The binder covered a largely nonpolar patch on a DUF6894 domain-containing protein from Hyphomicrobiales, where a strand and the loop leading into it lay beside a helix, with acidic side chains at the margins. The binder was a nanobody (VHH) of 121 residues, numbered here sequentially along its chain. All structures and binding effects were computed, and no design was made or tested.

Target sequence: MSIFYLHIRDGELLLADVEGQEFPDVEAAHAEAVRSAREMLAEKVKLGEIVDGQEIEIVDEAGDVVGLVPLKETFRVA

Starting nanobody: QVQLVESGGGLVQPGGSLRLSCAASGFLLSFFNMNWVRQPPGKGLEWVSDIRYKDGSATYVDSVEGRFTIIRDNDKKMVYLQMTSLKTEDTAVYYCAKDRYSYNSGDFVHEGQGTQVTVSS

The two are predicted to dock like this:
């Protein structure tokens, strides 16, 4: 189990996840990040808001970016 | 933690071939550009090659173009460097390196211990 931080990035603006969450590996952290991204997209749809270039940065305890989840890439639009 | 473990080095004659391997863990390999860098004896680090995550395109330093091929296997979490037509000046410790950010080429970190390649007659 390791702590990963799921920060929300919107261009230069970063909403930091200061507490983090434990996962067995980066793949588990990524699965949670995808779920969170989809929840944020669902809320934007309910509010009639525009999906822009937001993404979740997955950061490990050493401070390294170990994954990315662009919100718009978590769903398909034909 | 990000880990990169290189292997496949050895002693080879000029004109010979080697395939280096890099086992990657602790990060999502499919989202990052990957690099090979090398350190010749008594010299600093020299960039050798990269392979980009979005389209799999690769670039090489001029001195190895046409002789070396970088290969990515996201499913196996491996990066390879296929080296052919080796020259004595290719003698170095070779390191696999991850770009610091998915979108930021040329700022690489998290080198492993490296693997020694020695080309001598």
């Amino acid at each position: 189990m390791s702590i990963f931080y799921l920060h929300i990035r919107d261009g230069e603006l970063l909403l930091a996840d200061v507490e983090g969450q434990e996962f067995p590996d980066v793949e588990a952290a990524h699965a949670e990040a995808v779920r969170s991204a989809r929840e944020m997209l669902a809320e934007k749809v309910k509010l009639g808001e525009i999906v822009d270039g937001q993404e979740i940065e997955i950061v490990d305890e050493a401070g390294d970016v170990v994954g990315l989840v662009p919100l718009k890439e978590t769903f398909r639009v034909a | 933690q990000v880990q990169l473990v290189e292997s496949g080095g050895g002693l080879v004659q000029p004109g010979g071939s080697l395939r280096l391997s890099c086992a990657a863990s602790g990060f999502l390999l499919s989202f990052f550009n990957m690099n090979w860098v090398r350190q010749p004896p008594g010299k600093g680090l020299e960039w050798v090659s990269d392979i980009r995550y979005k389209d799999g395109s690769a670039t090489y330093v001029d001195s190895v173009e046409g002789r070396f091929t970088i290969i990515r296997d996201n499913d196996k979490k491996m990066v390879y460097l296929q080296m052919t037509s080796l020259k004595t000046e290719d003698t170095a410790v070779y390191y696999c390196a991850k770009d610091r950010y998915s979108y930021n080429s040329g700022d690489f970190v998290h080198e492993g211990q490296g693997t020694q390649v020695t080309v001598s007659s």

At the start, binder Leu28 lay against target Val26, His30 and Gly67 and shared a backbone hydrogen bond with target Val66. Binder Phe27, Phe32, Lys98 and Tyr101 met the target's Val65 to Gly67 stretch, binder Val2 and His110 met target Asp64, and binder Lys77 formed a salt bridge with target Glu27. Every mutation was made in the binder, on the best design so far, called the template.

## Variant 1: G26R, L28H, K98R and R100H

Besides Leu28, these mutations replaced Lys98, which hydrogen-bonded to the backbone of target Val65, and Gly26 and Arg100, which only grazed the target. Under them, the interface was predicted to become much weaker. No reliable binding pose emerged, so the loss could not be traced to any one change.

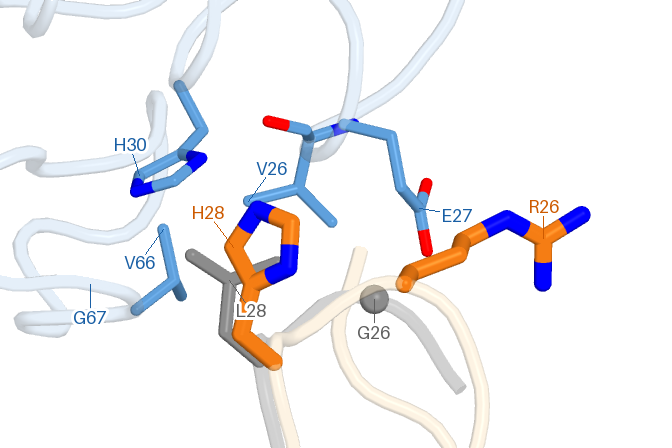
L28H and G26R, overlaid on the template's pose near target Val26, His30 and Val66, with old side chains gray, new ones orange and target residues blue. In every panel, a dashed line is a polar contact in that particular model; the text follows the consensus of the predictions, so the two can differ.

## Variant 2: F32Y

Binder Phe32 rested on target Val65, Val66 and Gly67. The model suggested that F32Y left affinity far lower than before, and the nanobody could not be placed with confidence. Tyrosine adds only a hydroxyl, so this site probably lacked either room or a hydrogen-bonding partner for it.

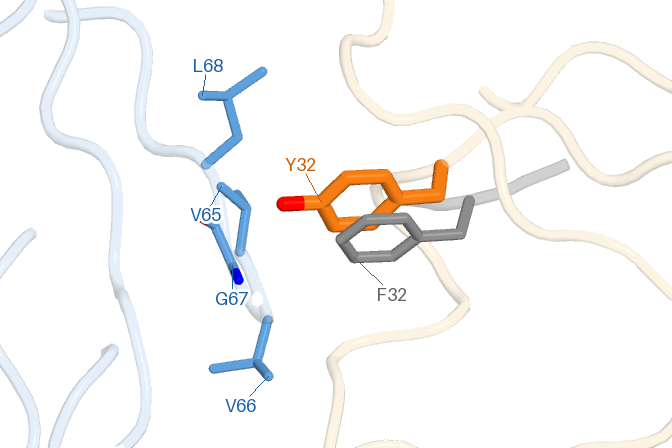
F32Y beside target Val65, Val66, Gly67 and Leu68.

## Variant 3: S102P

Binder Ser102 had no consistent contact with the target. I'd call S102P a predicted winner for binding, and it became the template. Pro102 settled against target Leu68. Its ring probably supplied useful nonpolar surface and may also have stiffened the binder's loop.

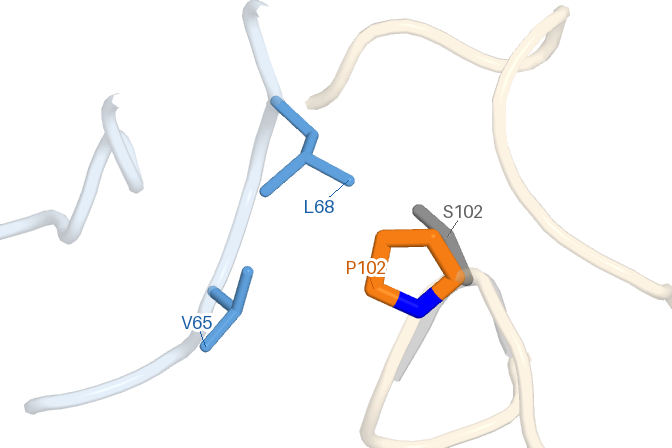
S102P beside target Val65 and Leu68.

## Variant 4: L28Y and V109K

Binder Leu28 bridged the target's helix and strand, while Val109 only brushed target Asp64. The model's output for L28Y with V109K was severely impaired binding, with no dependable pose. Lysine might have suited a nearby aspartate, which made the bulky tyrosine the likelier culprit, though the two were not separated.

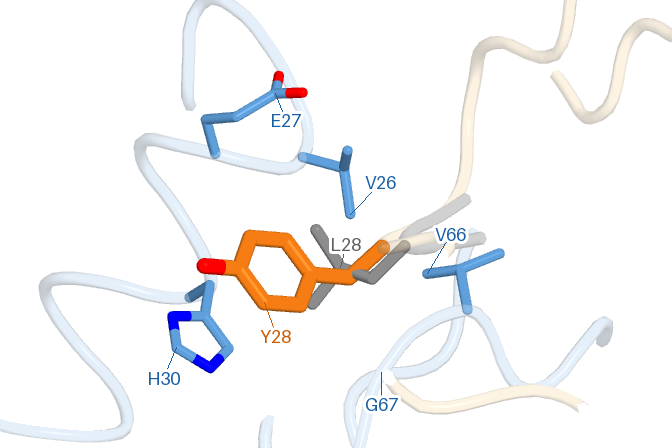
L28Y beside target Val26, His30, Val66 and Gly67.

## Variant 5: F27W and F32Y

Binder Phe27 leaned on target Val66, and Phe32 covered that residue and its two neighbours. With F27W and F32Y, the computed interface became much weaker, and no convincing complex formed. F32Y had already been damaging alone, so little could be learned about the tryptophan.

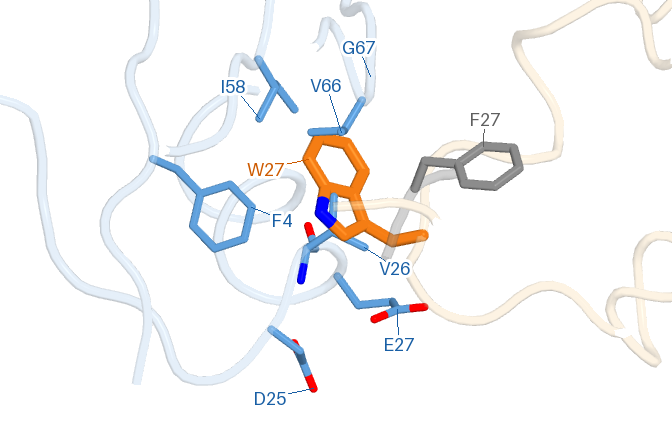
F27W, overlaid on the template's pose near target Val26, Ile58 and Val66.

## Variant 6: L28F

Binder Leu28 nestled among target Val26, His30 and Gly67. The model suggested that L28F left affinity far below the template's, with the pose unresolved. Both side chains are hydrophobic, so shape probably mattered: a broad, flat ring cannot fill a space the way branched leucine does.

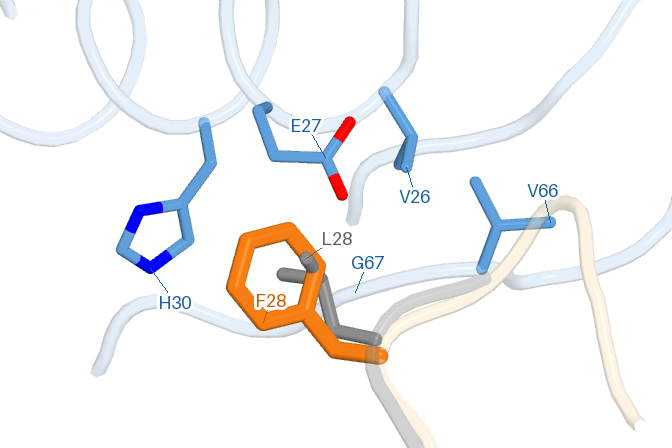
L28F beside target Val26, His30 and Gly67.

## Variant 7: F31Y, R100K, Y103H and V109D

Binder Tyr103 lay on target Leu68. The other three made only glancing contacts: Phe31 with target His30 and Leu68, Arg100 with target Val65, and Val109 with target Asp64. On the prediction, I'd call this set a winner for binding, and all four mutations entered the template.

Tyr31 now packed against target Leu68, and His103 hydrogen-bonded to target Glu55. Binder Pro102 and His110 gained packing on target Val65 and Asp64, respectively. Lys100 remained marginal, and Asp109 put a negative charge near target Asp64. The new contacts plausibly outweighed that repulsion, but no single mutation could be credited.

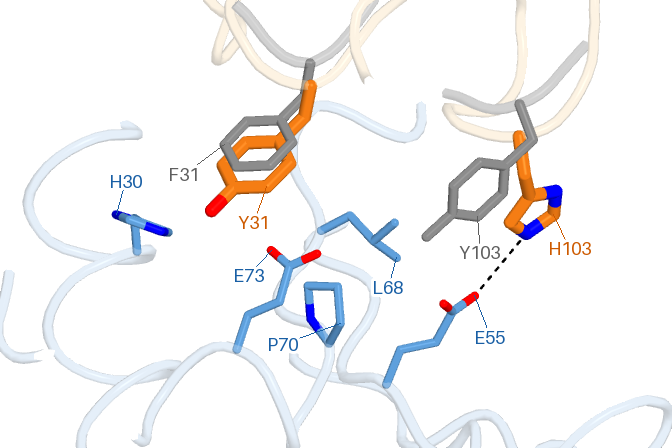
Y103H and F31Y beside target His30, Glu55 and Leu68.

## Variant 8: L28W

Binder Leu28 still touched target Val26, His30 and Gly67. For L28W, the model returned greatly impaired binding. Trp28 kept the backbone bond to target Val66, but lay on target Glu27 and His30, giving up Val26 and Gly67. Binder Tyr31 also lost its packing against target Leu68. The large indole apparently did not fit leucine's place and disturbed its neighbours.

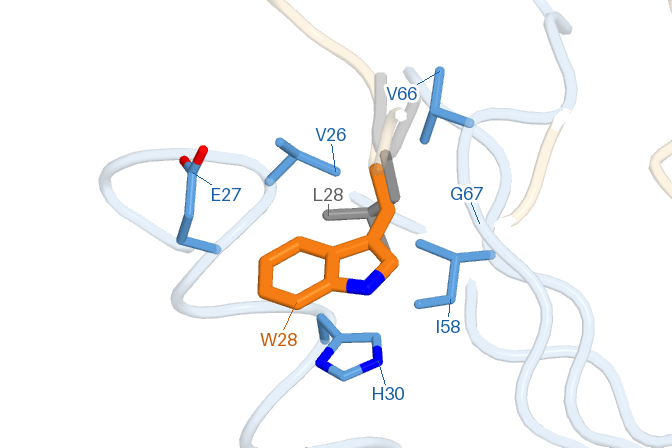
L28W beside target Val26, Glu27, His30 and Val66.

## Variant 9: F32R, K98I, Y101V and H110K

Binder Phe32, Lys98 and Tyr101 all contacted target Val65, and His110 hydrogen-bonded to target Asp64. Under these four mutations, the interface was expected to become far weaker. No trustworthy pose remained. Placing a charge on a nonpolar patch and removing lysine's hydrogen bond could each have contributed.

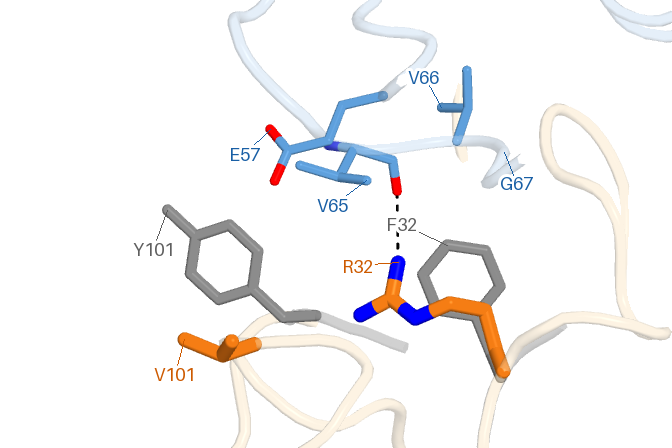
F32R and Y101V beside target Val65, Val66 and Gly67.

## Variant 10: L28P

Binder Leu28 used both its side chain and its backbone, the latter bonding to target Val66. The calculation suggested that L28P left affinity much lower, with no settled pose. Proline lacks leucine's reach, restricts the backbone and has no amide hydrogen, so it may have upset both kinds of contact.

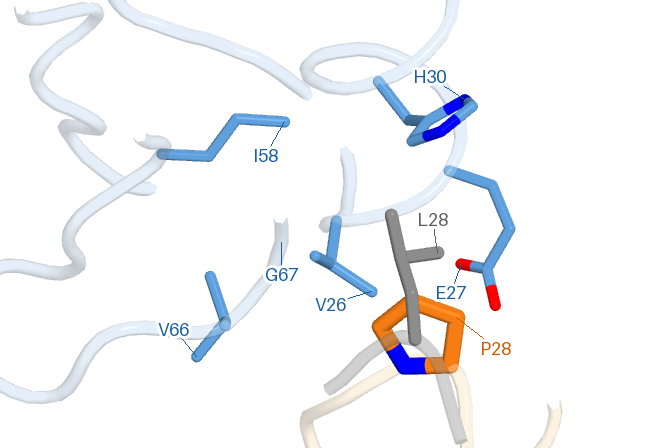
L28P beside target Val26, His30, Val66 and Gly67.

## Variant 11: F27V and P102L

Binder Phe27 touched target Val66, and Pro102 touched target Val65 and Leu68. I'd call F27V with P102L a heavy loser for predicted binding. Val27 still reached target Val66, Leu102 kept only target Leu68, and binder Tyr31 gained a hydrogen bond to that leucine's backbone. These modest shifts did not explain so large a loss.

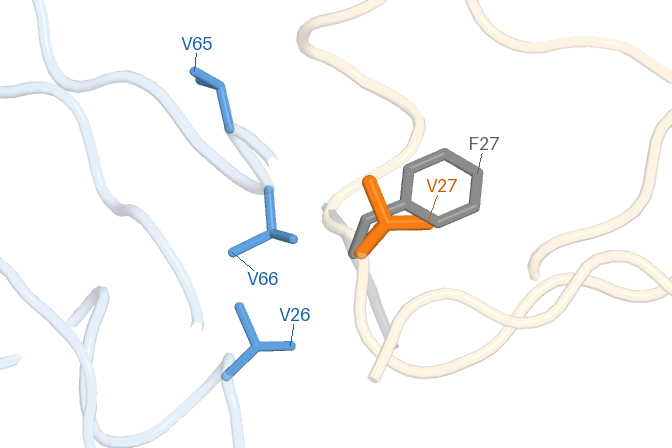
F27V beside target Val26, Val65 and Val66.

## Variant 12: S30E and Y53W

Binder Ser30 made no lasting contact, and Tyr53 scarcely reached target Leu68. The model's output for S30E with Y53W was improved binding, and both were carried into the template. Trp53 packed against target Leu68, while Glu30 still had no regular partner. The larger ring probably closed a gap, although a contribution from Glu30 could not be excluded.

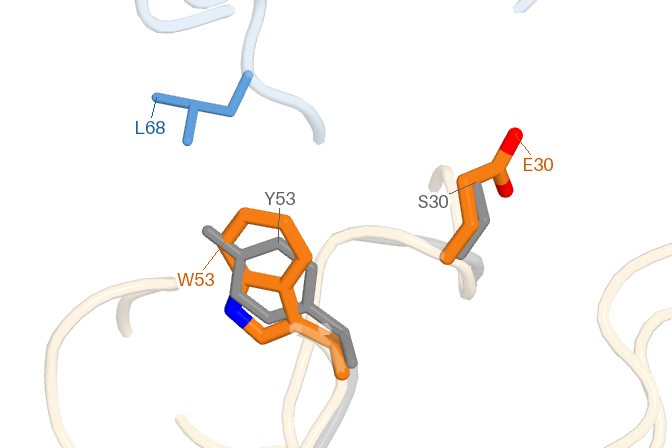
Y53W and S30E, shown with target Leu68.

## Variant 13: L28F

In the new template, binder Leu28 retained its contacts with target Val26, His30 and Gly67. Under L28F, the modelled interface became much weaker. Phe28 kept target Val26, His30 and the backbone bond to Val66, but exchanged Gly67 for Glu27. Binder His103 also stopped packing against target Glu55, suggesting that a poor local fit had shifted the nanobody.

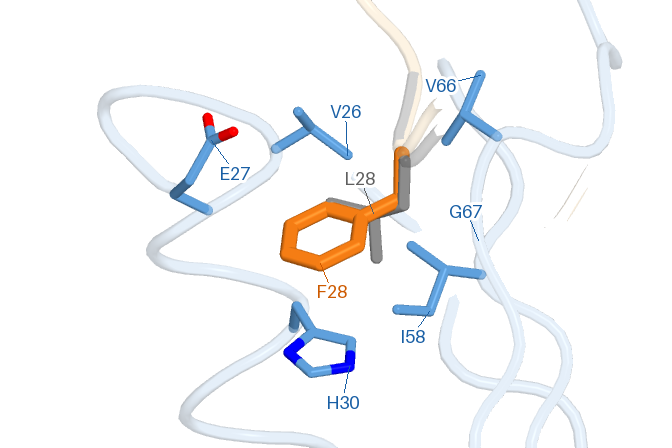
L28F beside target Val26, Glu27, His30 and Gly67.

## Variant 14: L28F and P102E

Binder Leu28 sat between the target's helix and strand, and Pro102 rested on target Leu68. The model suggested that L28F with P102E left affinity far lower than before. The placement was uncertain, and since L28F alone could account for the loss, the glutamate's effect remained unknown.

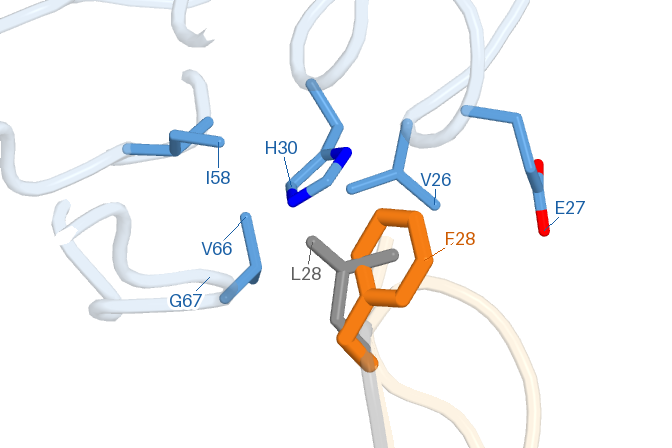
L28F beside target Val26, His30, Ile58 and Val66.

## Variant 15: F27K and H110N

Binder Phe27 covered target Val66, while His110 both packed against and hydrogen-bonded to target Asp64. I'd call F27K with H110N a predicted loser by a wide margin. No credible pose was found. Charged lysine was probably a poor partner for valine, and the shorter asparagine may have missed the aspartate.

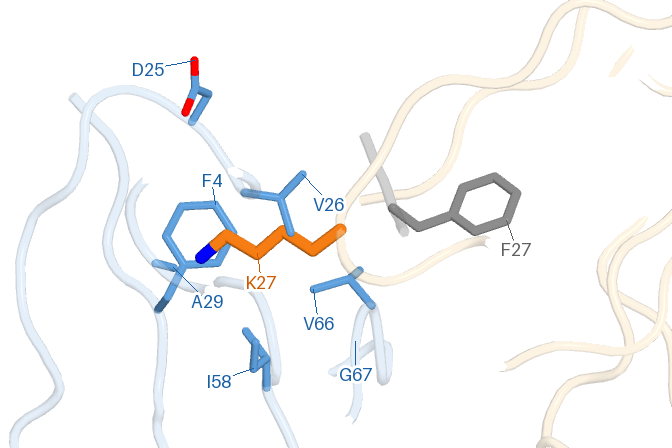
F27K, overlaid on the template's pose near target Val26, Ile58 and Val66.

## Variant 16: F27M and Y101V

Binder Phe27 and Tyr101 lay on target Val66 and Val65, respectively. The computed result for F27M with Y101V was impaired binding, though less severely than in the other losses. Met27 maintained contact with target Val66, but Val101 hardly reached target Val65. The shortened side chain may explain the decline, although losing the Phe27 ring could also have mattered.

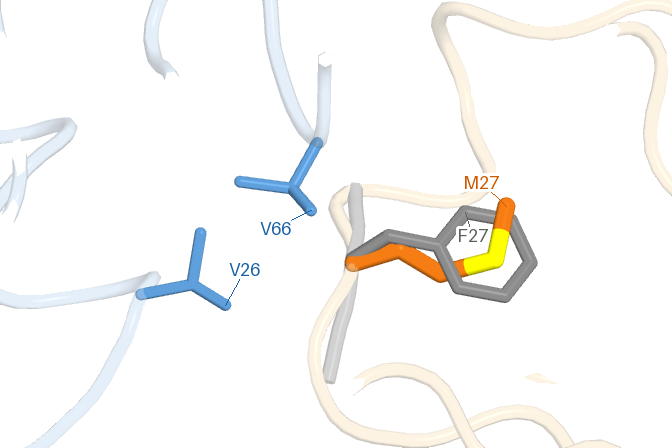
F27M beside target Val26 and Val66.

## Variant 17: Y31E and P102S

Binder Tyr31 and Pro102 both pressed on target Leu68. Under Y31E and P102S, the interface was predicted to become far weaker, and no well-defined pose survived. Exchanging two rings for a charged side chain and a small polar one probably deprived that leucine of nonpolar cover.

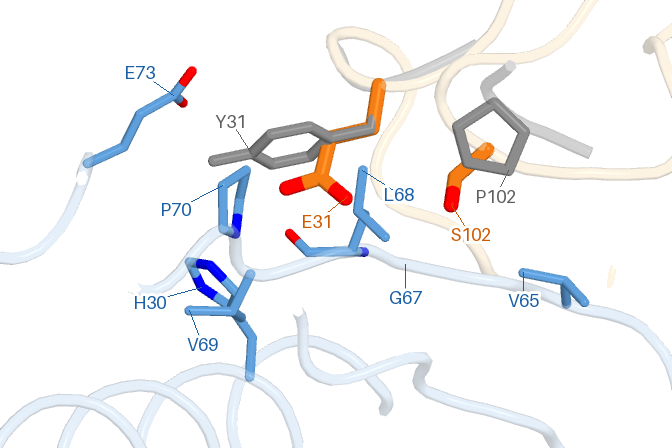
Y31E and P102S, overlaid on the template's pose near target His30, Val65 and Leu68.

## The final design

The best design overall was variant 12, carrying S30E, F31Y, Y53W, R100K, S102P, Y103H and V109D. It was predicted to bind far better than the starting nanobody, with moderate confidence in its modelled interface.

Final sequence: QVQLVESGGGLVQPGGSLRLSCAASGFLLEYFNMNWVRQPPGKGLEWVSDIRWKDGSATYVDSVEGRFTIIRDNDKKMVYLQMTSLKTEDTAVYYCAKDKYPHNSGDFDHEGQGTQVTVSS

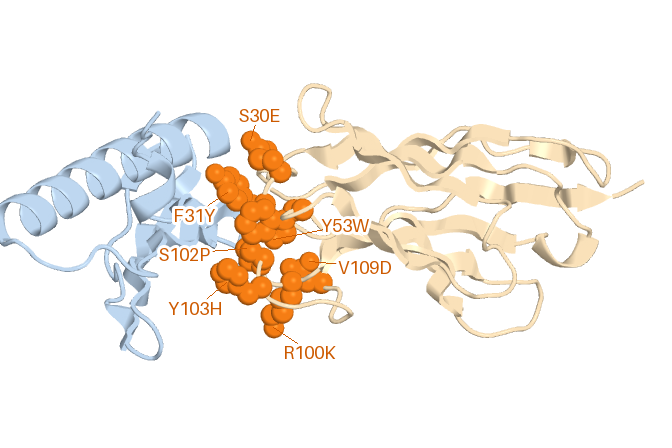
The whole final complex, with the target pale blue, the binder pale orange and side chains that differ from the start as orange spheres.

## What this target wants from a binder

The predictions favored a close nonpolar fit along target Val65 to Gly67 and the adjoining helix. The firmest evidence was for leucine at binder position 28, with its backbone bond to target Val66, and phenylalanine at 32. They also favored keeping binder Phe27 on target Val66, Tyr101 on target Val65, and the hydrogen bonds from Lys98 to the target's Val65 backbone and from His110 to target Asp64, although these four were changed only in combinations.

Every predicted gain brought new packing against target Leu68, which ended up covered by the rings of binder Pro102, Tyr31 and Trp53. Only the proline's benefit was isolated. Binder His103 offered a polar partner for target Glu55, whereas Glu30, Lys100 and Asp109 may have been passengers, the last despite facing a like charge.

The predictions argued against aromatic residues or proline at binder position 28 and against even an added hydroxyl at 32. More tentatively, they disfavored small or charged replacements for the binder's rings at 27, 31, 101 and 102.